User: The target is an HTH arsR-type domain-containing protein, or possibly one domain of it.

Target sequence: MTGNVGGFEDPSAEVLGEAAAAFGLLASAARLHLMWALSQGESDVTHLAARVGGALPAVSQHLAKLKLAGLVNCRREGRRQVYYVGDPDVVTVVRVMVGQLTARSQHALAPVRELRGTGG

Starting minibinder sequence: SKLEKMLKIAKKFIKENSNPEVNFEVDTAIDLADELAGFGEYSDEEIIEIIIQFVELIKKDYPEEKESIEELLSELREILQ

The two are predicted to dock like this:
């Protein structure tokens, strides 16, 4: 076994493709809002729709797409479908991105297009 | 009941259709219908109208399946007359 166990290798094309598809789903304000709500606790479709201000069929379809992509999970409690985010890394991604953008918006600072490296 | 007719139509669609993504979304619509029926605040007609709206969204997202999804919509609308 010829191993370099101290490093890491680039992700496979399959992994990168799956990650890109997941981020594509999150590039929807509606789906991102649902992920934000679920990052704070489990919920069902009627409470989620009320919270995000969406129609039941649209919210249900968003949840179906998120579930198919593995970003949310669902369990049945009686006739209710309870949605939750099972992977804490997914929760972290959503919370970090939204937090970063909230901080940027609150400060209204100059764009990040300024290049470092000019040395002044 | 009209809701029972809708459920039979939707489950038959899933058995006959080969696209697993469309079937997953139709199965999600079945789960939504069952959940709404459990609340007791929705009539069968209201639930079926909500499910028709869901299937319209599925049709928009899966144009390669448009003909089969339009047949499903036609059957669902027939329940409402």
């Amino acid at each position: 076994m010829t191993g370099n166990v101290g490093g890491f290798e680039d992700p496979s094309a399959e992994v990168l493709g799956e990650a890109a598809a997941a981020f594509g789903l999150l590039a929807s304000a509606a789906r991102l809002h649902l992920m934000w709500a679920l990052s704070q606790g489990e919920s069902d479709v009627t409470h989620l729709a009320a919270r995000v201000g969406g129609a039941l069929p649209a919210v249900s379809q968003h949840l179906a797409k998120l579930k198919l992509a593995g970003l949310v999970n669902c369990r049945r409690e009686g006739r209710r479908q309870v949605y939750y985010v099972g992977d804490p890394d997914v929760v972290t991604v959503v919370r970090v991105m939204v937090g970063q953008l909230t901080a940027r918006s609150q400060h209204a600072l100059a764009p990040v297009r300024e290049l470092r490296g000019t040395g002044g | 009941s009209k809701l029972e007719k809708m459920l039979k139509i939707a489950k038959k669609f899933i058995k006959e259709n080969s696209n697993p993504e469309v079937n997953f979304e139709v199965d999600t619509a079945i789960d939504l219908a069952d959940e709404l029926a459990g609340f007791g605040e929705y009539s069968d007609e209201e639930i079926i109208e909500i499910i028709i709206q869901f299937v319209e969204l599925i049709k928009k997202d899966y144009p390669e399946e448009k003909e089969s999804i339009e047949e499903l919509l036609s059957e669902l609308r027939e329940i409402l007359q």

Expert: All the structures and effects that follow are predictions from modelling, with no experimental testing behind them.

User: What does Y42L do? The binder's Tyr42 sits in a loop and only grazes the target's Leu56.

Expert: It is expected to leave affinity about the same. Leu42 makes no lasting contact with the target, and the tyrosine probably had little to lose. The starting design remains the incumbent, the best so far.

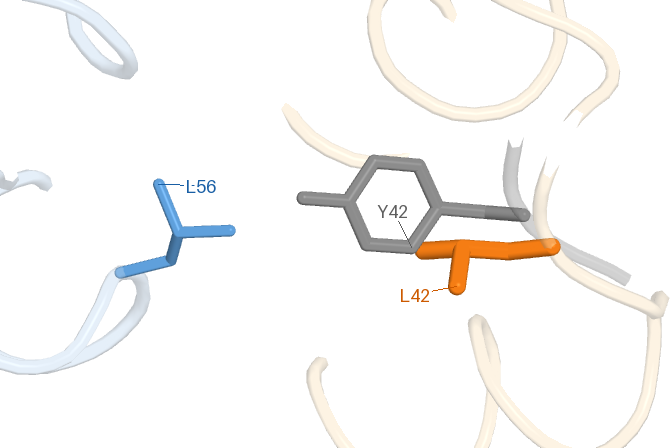
Y42L near the target's Leu56, with the old side chain in gray, the new one in orange and target residues in blue. Only one of the repeated predictions is pictured each time, with dashes for its possible hydrogen bonds; the discussion ignores those that don't recur across predictions.

User: What about F24H/E35R/D61E? In the binder's second helix, Phe24 lies against the target's Ala64, Lys67 and Leu68, while Glu35 touches Arg79 and Arg80, close to the like-charged Asp44. In the third, Asp61 hydrogen-bonds to Gln61 and pairs with Lys65.

Expert: This is predicted to diminish binding sharply, so it is dropped. The complex cannot be modelled reliably, leaving no contacts to interpret. An arginine facing target arginines could be repelled, and histidine is smaller and more polar than phenylalanine, but neither effect is isolated.

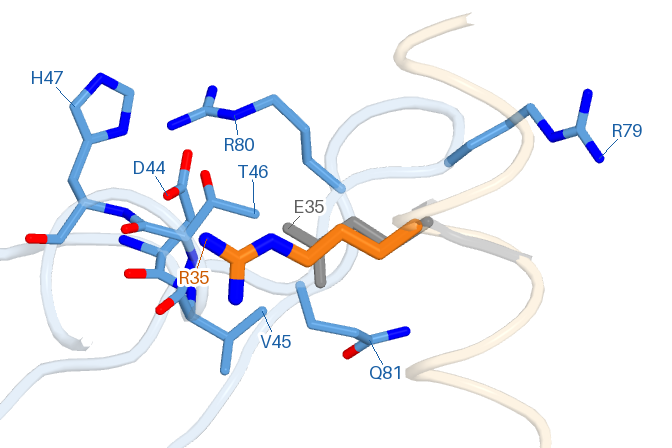
E35R laid onto the incumbent's pose, near the target's Asp44, Arg79, Arg80 and Gln81.

User: And E25T/F39L/I50Y? The binder's Glu25 hydrogen-bonds to the target's Gln61, Phe39 rests on Thr46, and Ile50, in the third helix, covers Leu56 and Pro57.

Expert: These are expected to reduce affinity greatly and are not kept. Thr25 and Leu39 hardly reach their old partners. Tyr50 retains both of its own, but the binder's Leu57 leaves Pro57. Several loosened contacts may add up, or the ring may be too bulky there.

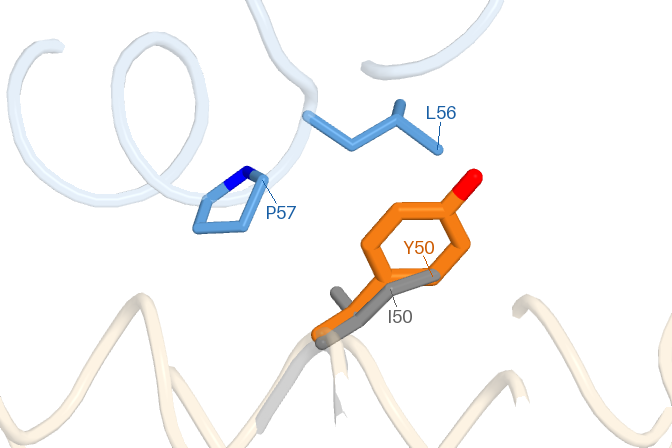
I50Y beside the target's Leu56 and Pro57.

User: Next is L32E/I50F/F54Y. The binder's Leu32 touches the target's Val45, Ile50 meets Leu56 and Pro57, and Phe54 spans Pro57, Ser60 and Gln61.

Expert: The combination is predicted to diminish binding severely, and the incumbent stands. Glu32 adds contact with Gln81 and a hydrogen bond to Tyr83, Phe50 adds Ser60, and Tyr54 loses Pro57. These mostly added contacts don't explain the drop, though burying a charge beside Val45 could be costly.

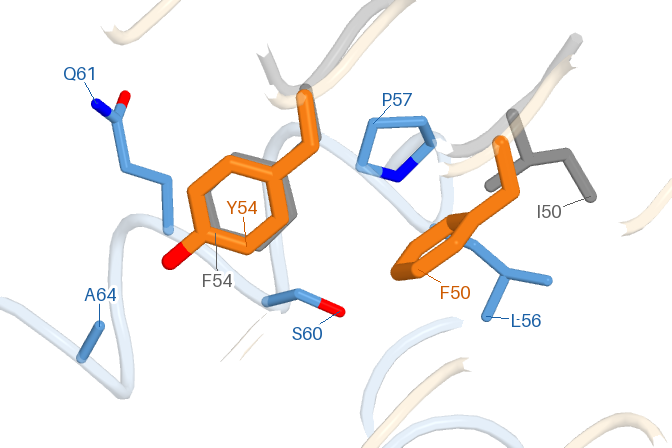
F54Y and I50F with the target's Leu56, Pro57, Ser60, Gln61 and Ala64.

User: How does F24Q/F54Y/I58Q fare? The binder's Phe24 covers the target's Ala64, Lys67 and Leu68, Phe54 covers Pro57, Ser60 and Gln61, and Ile58 just brushes Gln61.

Expert: It is expected to reduce affinity and is set aside. Tyr54 and Gln58 make much the same contacts as before, but Gln24 disengages, and nearby binder residues Glu21 and Thr28 lose Leu68 and Ala64. That points to the missing ring at 24, without proving it.

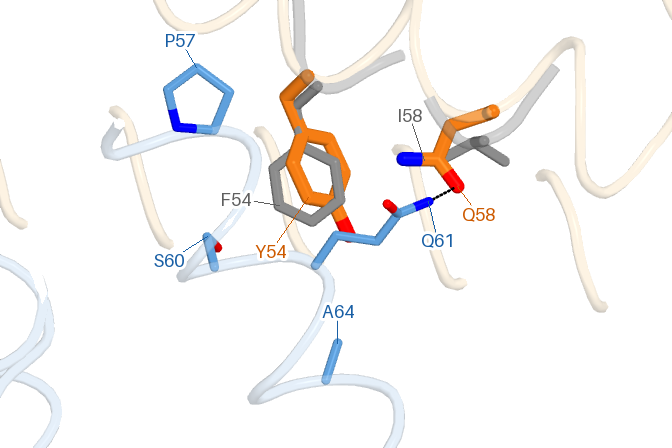
F54Y and I58Q near the target's Pro57, Ser60, Gln61 and Ala64.

User: What about E25D alone? The binder's Glu25 leans on the target's Gln61 and hydrogen-bonds to it.

Expert: This mutation is predicted to diminish binding, so it goes no further. Asp25 keeps the hydrogen bond but not the packing. Elsewhere, the binder's Glu21 loses Leu68, Phe24 loses Lys67, and Asp31 loses its salt bridge to Arg76. Holding that bond with a shorter side chain may shift the helix.

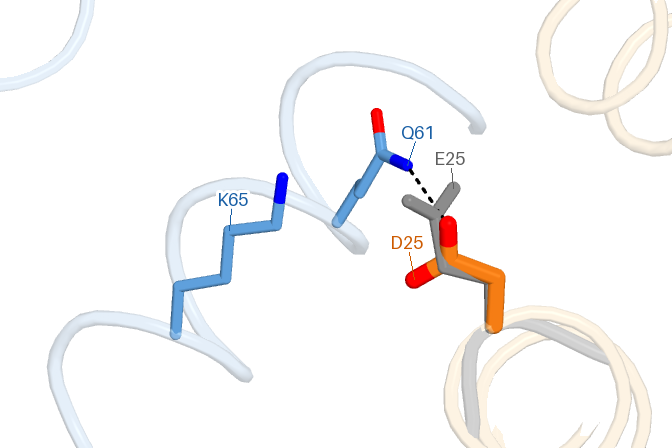
E25D near the target's Gln61 and Lys65, with the old binder laid onto the new pose.

User: And E35Q/G38Q/L57Q? The binder's Glu35 lies along the target's Arg79 and Arg80, and Gly38 skims Arg79. Leu57 touches Pro57 and Ala58, with a backbone hydrogen bond to Gln61.

Expert: Together they are expected to reduce affinity steeply and are discarded. Gln35 moves to Val45, while Gln38 and Gln57 scarcely meet the target. The binder's Asp31 and Asp34 both lose their salt bridges to Arg76. Giving up a charge near the arginines and a nonpolar contact at Pro57 could each contribute.

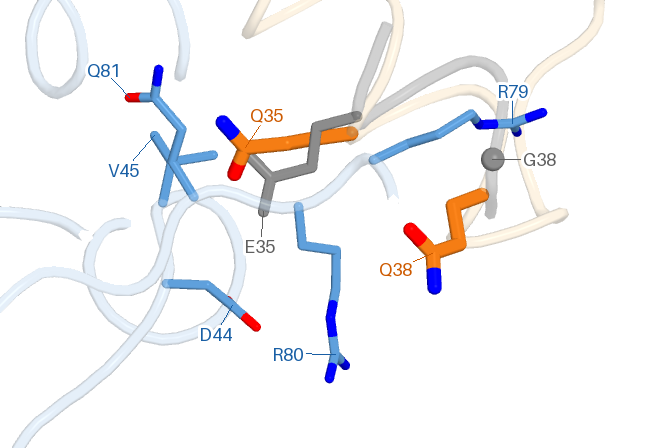
E35Q and G38Q near the target's Asp44, Val45, Arg79, Arg80 and Gln81.

User: What does T28F do? Thr28, in the binder's second helix, touches only the target's Ala64.

Expert: T28F is expected to enhance affinity and becomes the incumbent. Phe28 reaches Ser60, Leu63, Ala64 and Tyr83, bridging a target helix and a strand. The ring probably fills a largely nonpolar space that threonine left open. The binder's Glu35 also moves clear of Asp44 and hydrogen-bonds to the Gln81 backbone, although Leu36 loses Leu56.

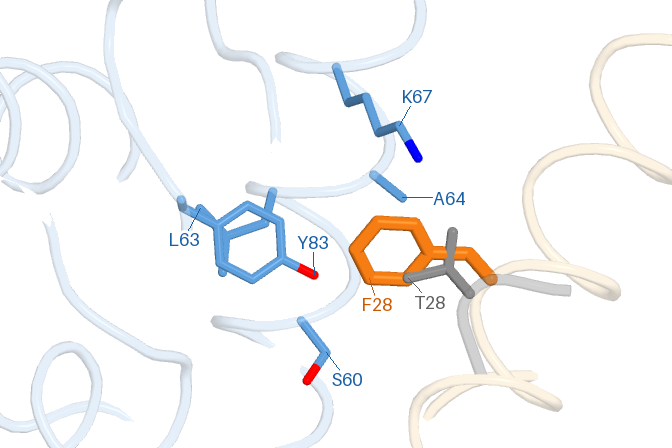
T28F among the target's Ser60, Leu63, Ala64, Lys67 and Tyr83.

User: On that background, what about F24Y/L57F/Y62R? The binder's Phe24 meets the target's Ala64, Lys67 and Leu68, and Leu57 meets Pro57, Ala58 and Gln61. Tyr62, in a loop, grazes Lys65.

Expert: Predicted binding hardly moves, so the incumbent stays. Tyr24 hydrogen-bonds to the backbone of Ala64 and Leu68 but leaves Lys67, Phe57 keeps the same partners, and Arg62 stays clear of the target. The binder's Glu25 loses its bonds to Gln61 and Lys65, so gains and losses may cancel.

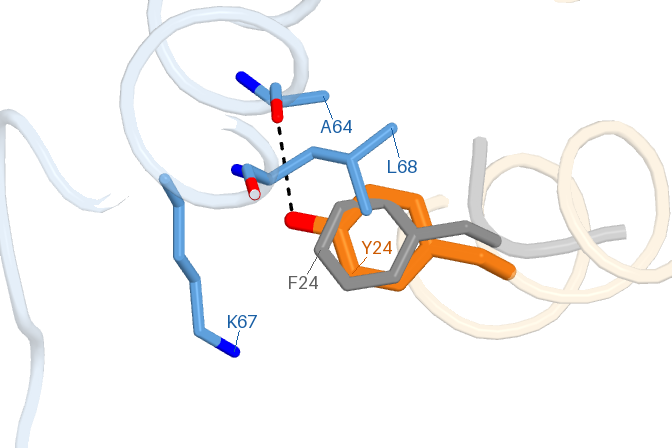
F24Y with the target's Ala64, Lys67 and Leu68.

User: Next is L3V/L7I/E25H. Leu3 and Leu7, in the binder's first helix, make no persistent target contact. Glu25 hydrogen-bonds to the target's Gln61 and now forms a salt bridge with Lys65.

Expert: This design is predicted to boost binding, and all three mutations join T28F in the incumbent. His25 gives up both polar bonds to rest on Ala64. The binder's Phe28 gains Lys67, Phe39 gains Arg80 and Phe54 gains Ala64, while Leu57 loses Pro57 and Ala58. The binder may settle more snugly around Ala64. Val3 and Ile7 remain off the interface but could alter internal packing, so histidine cannot take sole credit.

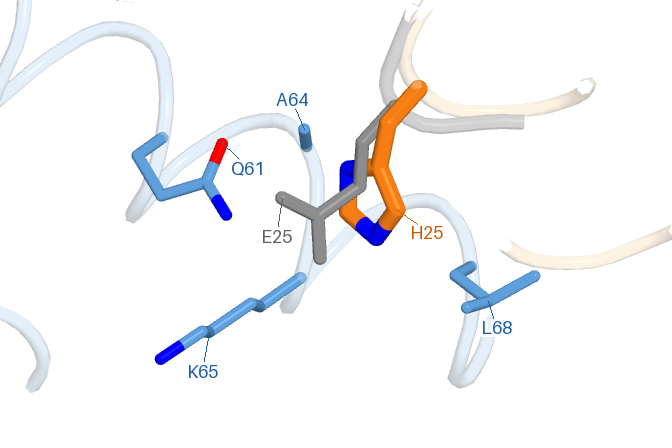
E25H near the target's Gln61, Ala64, Lys65 and Leu68.

User: And I58R? Ile58, in the binder's third helix, now has no stable contact with the target.

Expert: Affinity is expected to hold steady, and the mutation is not adopted. Arg58 hydrogen-bonds to the target's Gln61, but the binder's Asp61 loses its own bond to that residue. The new positive charge also sits near Lys65, so the exchange probably gains nothing.

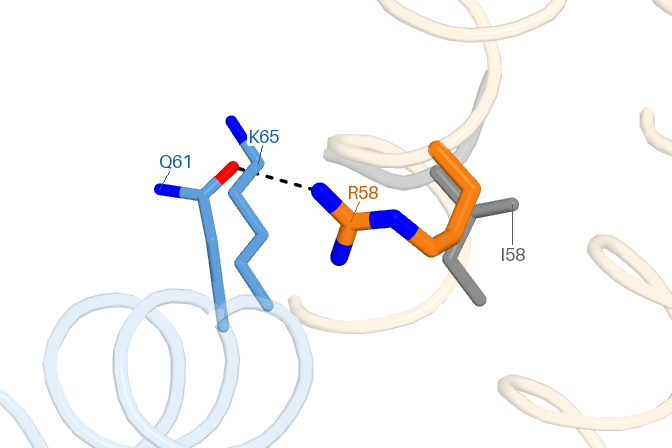
I58R beside the target's Gln61 and Lys65.

User: What about F24V? The binder's Phe24 still stretches across the target's Ala64, Lys67 and Leu68.

Expert: This one mutation is predicted to diminish binding drastically, so Phe24 stays. Val24 reaches only Leu68. Being nonpolar is apparently not enough, and the site seems to need a large ring, which fits the earlier designs with histidine, glutamine and tyrosine here.

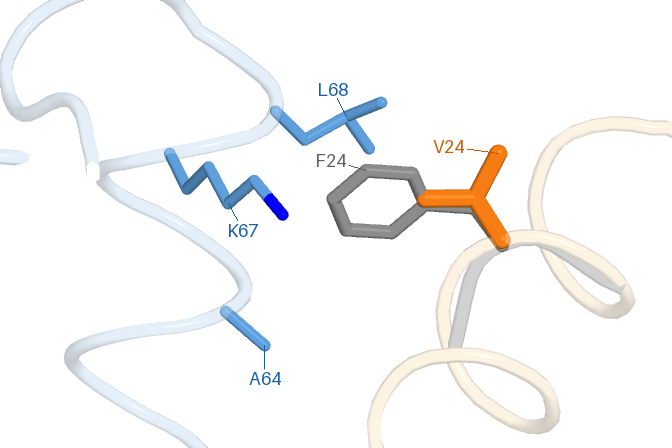
F24V with the target's Ala64, Lys67 and Leu68.

User: And F39M? Phe39, late in the binder's second helix, contacts the target's Thr46 and Arg80.

Expert: It is predicted to leave binding essentially unchanged, and the incumbent holds. Met39 keeps Thr46 and lets go of Arg80, suggesting that this ring contributes much less than the one at 24.

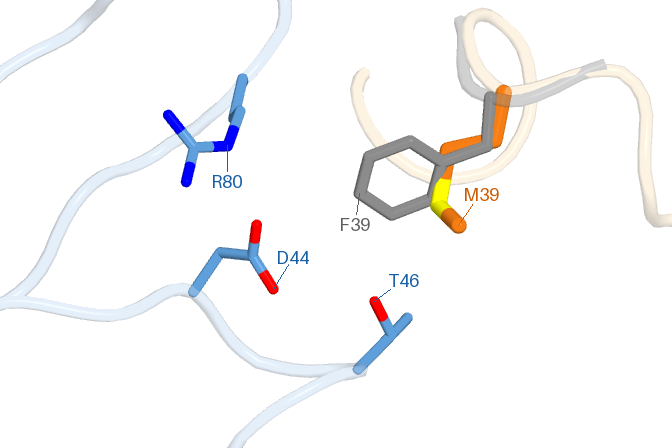
F39M near the target's Asp44, Thr46 and Arg80.

User: How about G38E/F39T/F54T? The binder's Gly38 is at the fringe of the target's Arg79, Phe39 touches Thr46 and Arg80, and Phe54 lies over Ser60, Gln61 and Ala64.

Expert: Expected affinity is about level with the incumbent's, so these are not carried forward. Thr39 comes away from the target and Thr54 keeps only Gln61. Glu38 forms a salt bridge with Arg79, while the binder's Asp34 loses its Arg76 bridge and its backbone bond to Arg79. His25 gains a hydrogen bond to Gln61, and Leu32 meets Val45 and Ser60. The new contacts may compensate, but neither ring appears indispensable.

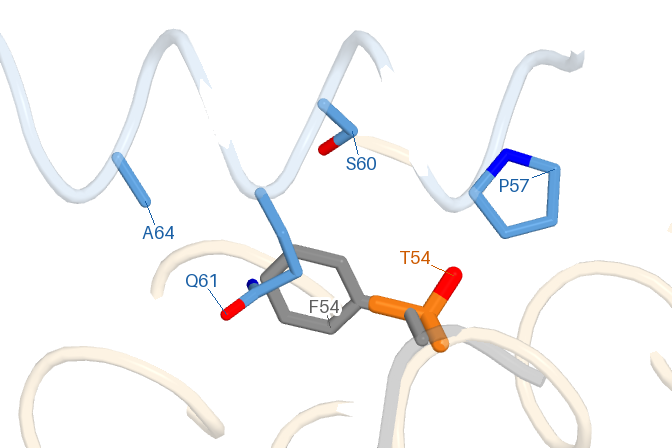
F54T near the target's Pro57, Ser60, Gln61 and Ala64.

User: What of D31F/E35S/Y62M? The binder's Asp31 pairs with the target's Arg76. Glu35 runs along Arg79, Arg80 and Gln81, bonding to the Gln81 backbone, and Tyr62 brushes Leu68.

Expert: They are expected to reduce affinity heavily and are rejected. No trustworthy bound arrangement emerges, so the contacts are unknown. Removing two acids that face an arginine-rich surface is a plausible cause, though the mutations cannot be separated.

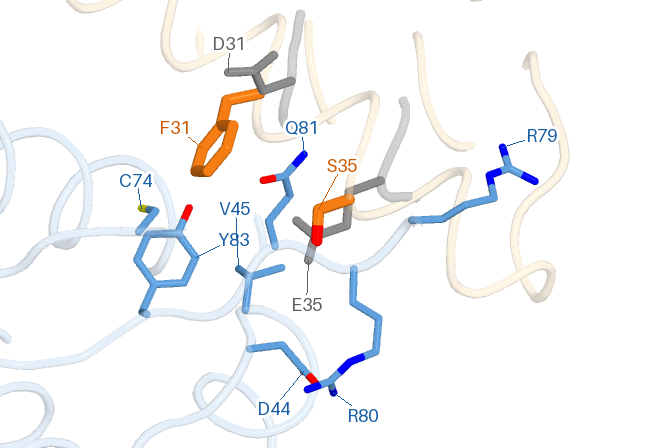
E35S and D31F near the target's Val45, Arg79, Arg80, Gln81 and Tyr83.

User: And K8R/H25E/E35Q? The binder's Lys8 is off the interface, His25 rests on the target's Ala64, and Glu35 contacts Arg79, Arg80 and Gln81.

Expert: This set is predicted to diminish binding, leaving the incumbent in place. Arg8 stays away from the target. Glu25 recovers its bonds to Gln61 and Lys65, while the binder's Phe54 slips from Ala64 to Pro57. Gln35 keeps the Gln81 backbone bond but loses Arg79. Looser packing at Ala64, the neutralized charge at 35, or both could be responsible.

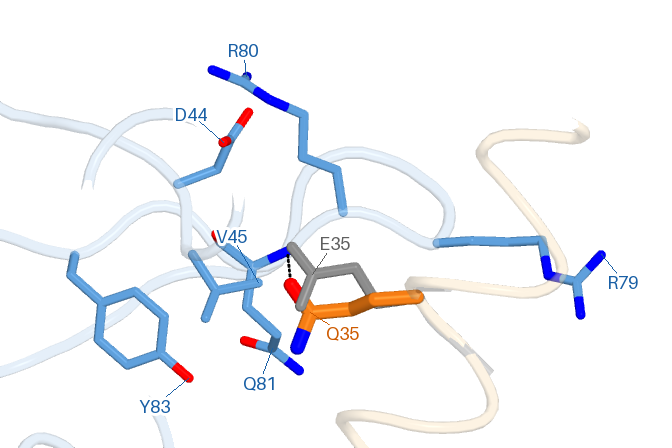
E35Q near the target's Asp44, Arg79, Arg80 and Gln81.

User: What does F24Y do by itself? The binder's Phe24 sits against the target's Ala64, Lys67 and Leu68.

Expert: No real change in affinity is expected, so phenylalanine is retained. Tyr24 still covers Ala64 and Leu68 and hydrogen-bonds to their backbone. However, it loses Lys67, as does the binder's Phe28, and Glu21 loses Leu68. The hydroxyl's bonds seem only to offset the lost packing.

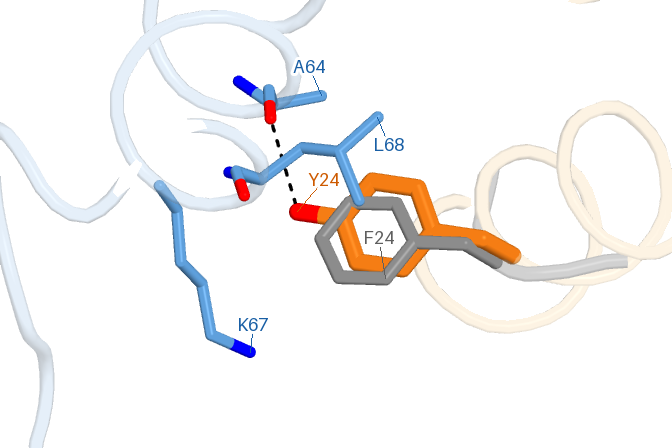
F24Y in the current incumbent, beside the target's Ala64, Lys67 and Leu68.

User: Which design is best overall?

Expert: The incumbent, L3V/L7I/E25H/T28F, is predicted to boost binding over the start, and its interface is modelled with confidence.

Final sequence: SKVEKMIKIAKKFIKENSNPEVNFHVDFAIDLADELAGFGEYSDEEIIEIIIQFVELIKKDYPEEKESIEELLSELREILQ

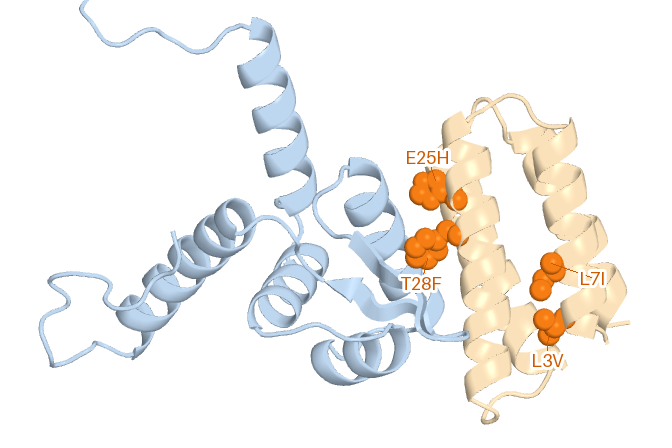
The final complex, with the target in pale blue, the binder in pale orange and the side chains that differ from the start as orange spheres.

User: What does this target want from a binder?

Expert: The predictions favor large aromatics from the binder's second helix against the target helix around Ala64. Position 24 suits phenylalanine or tyrosine, and Phe28 reaches across Leu63 to Tyr83. At 25, histidine is favored over glutamate, though that evidence comes from combined mutations.

They also favor acids at binder positions 31, 34 and 35, facing the target's Arg76, Arg79 and Arg80. Every design replacing Glu35 fares worse, but always with other mutations, and Asp34 is never varied. In the third helix, Ile50 covers Leu56 and Pro57, and Asp61 engages Gln61 and Lys65. Positions 39, 42, 54 and 58 appear more forgiving.

The predictions argue against small or polar replacements for the ring at 24, aspartate at 25 and, less certainly, aromatics at 50 or removing the acids. An extra hydrogen bond brings little predicted benefit when it displaces an existing contact.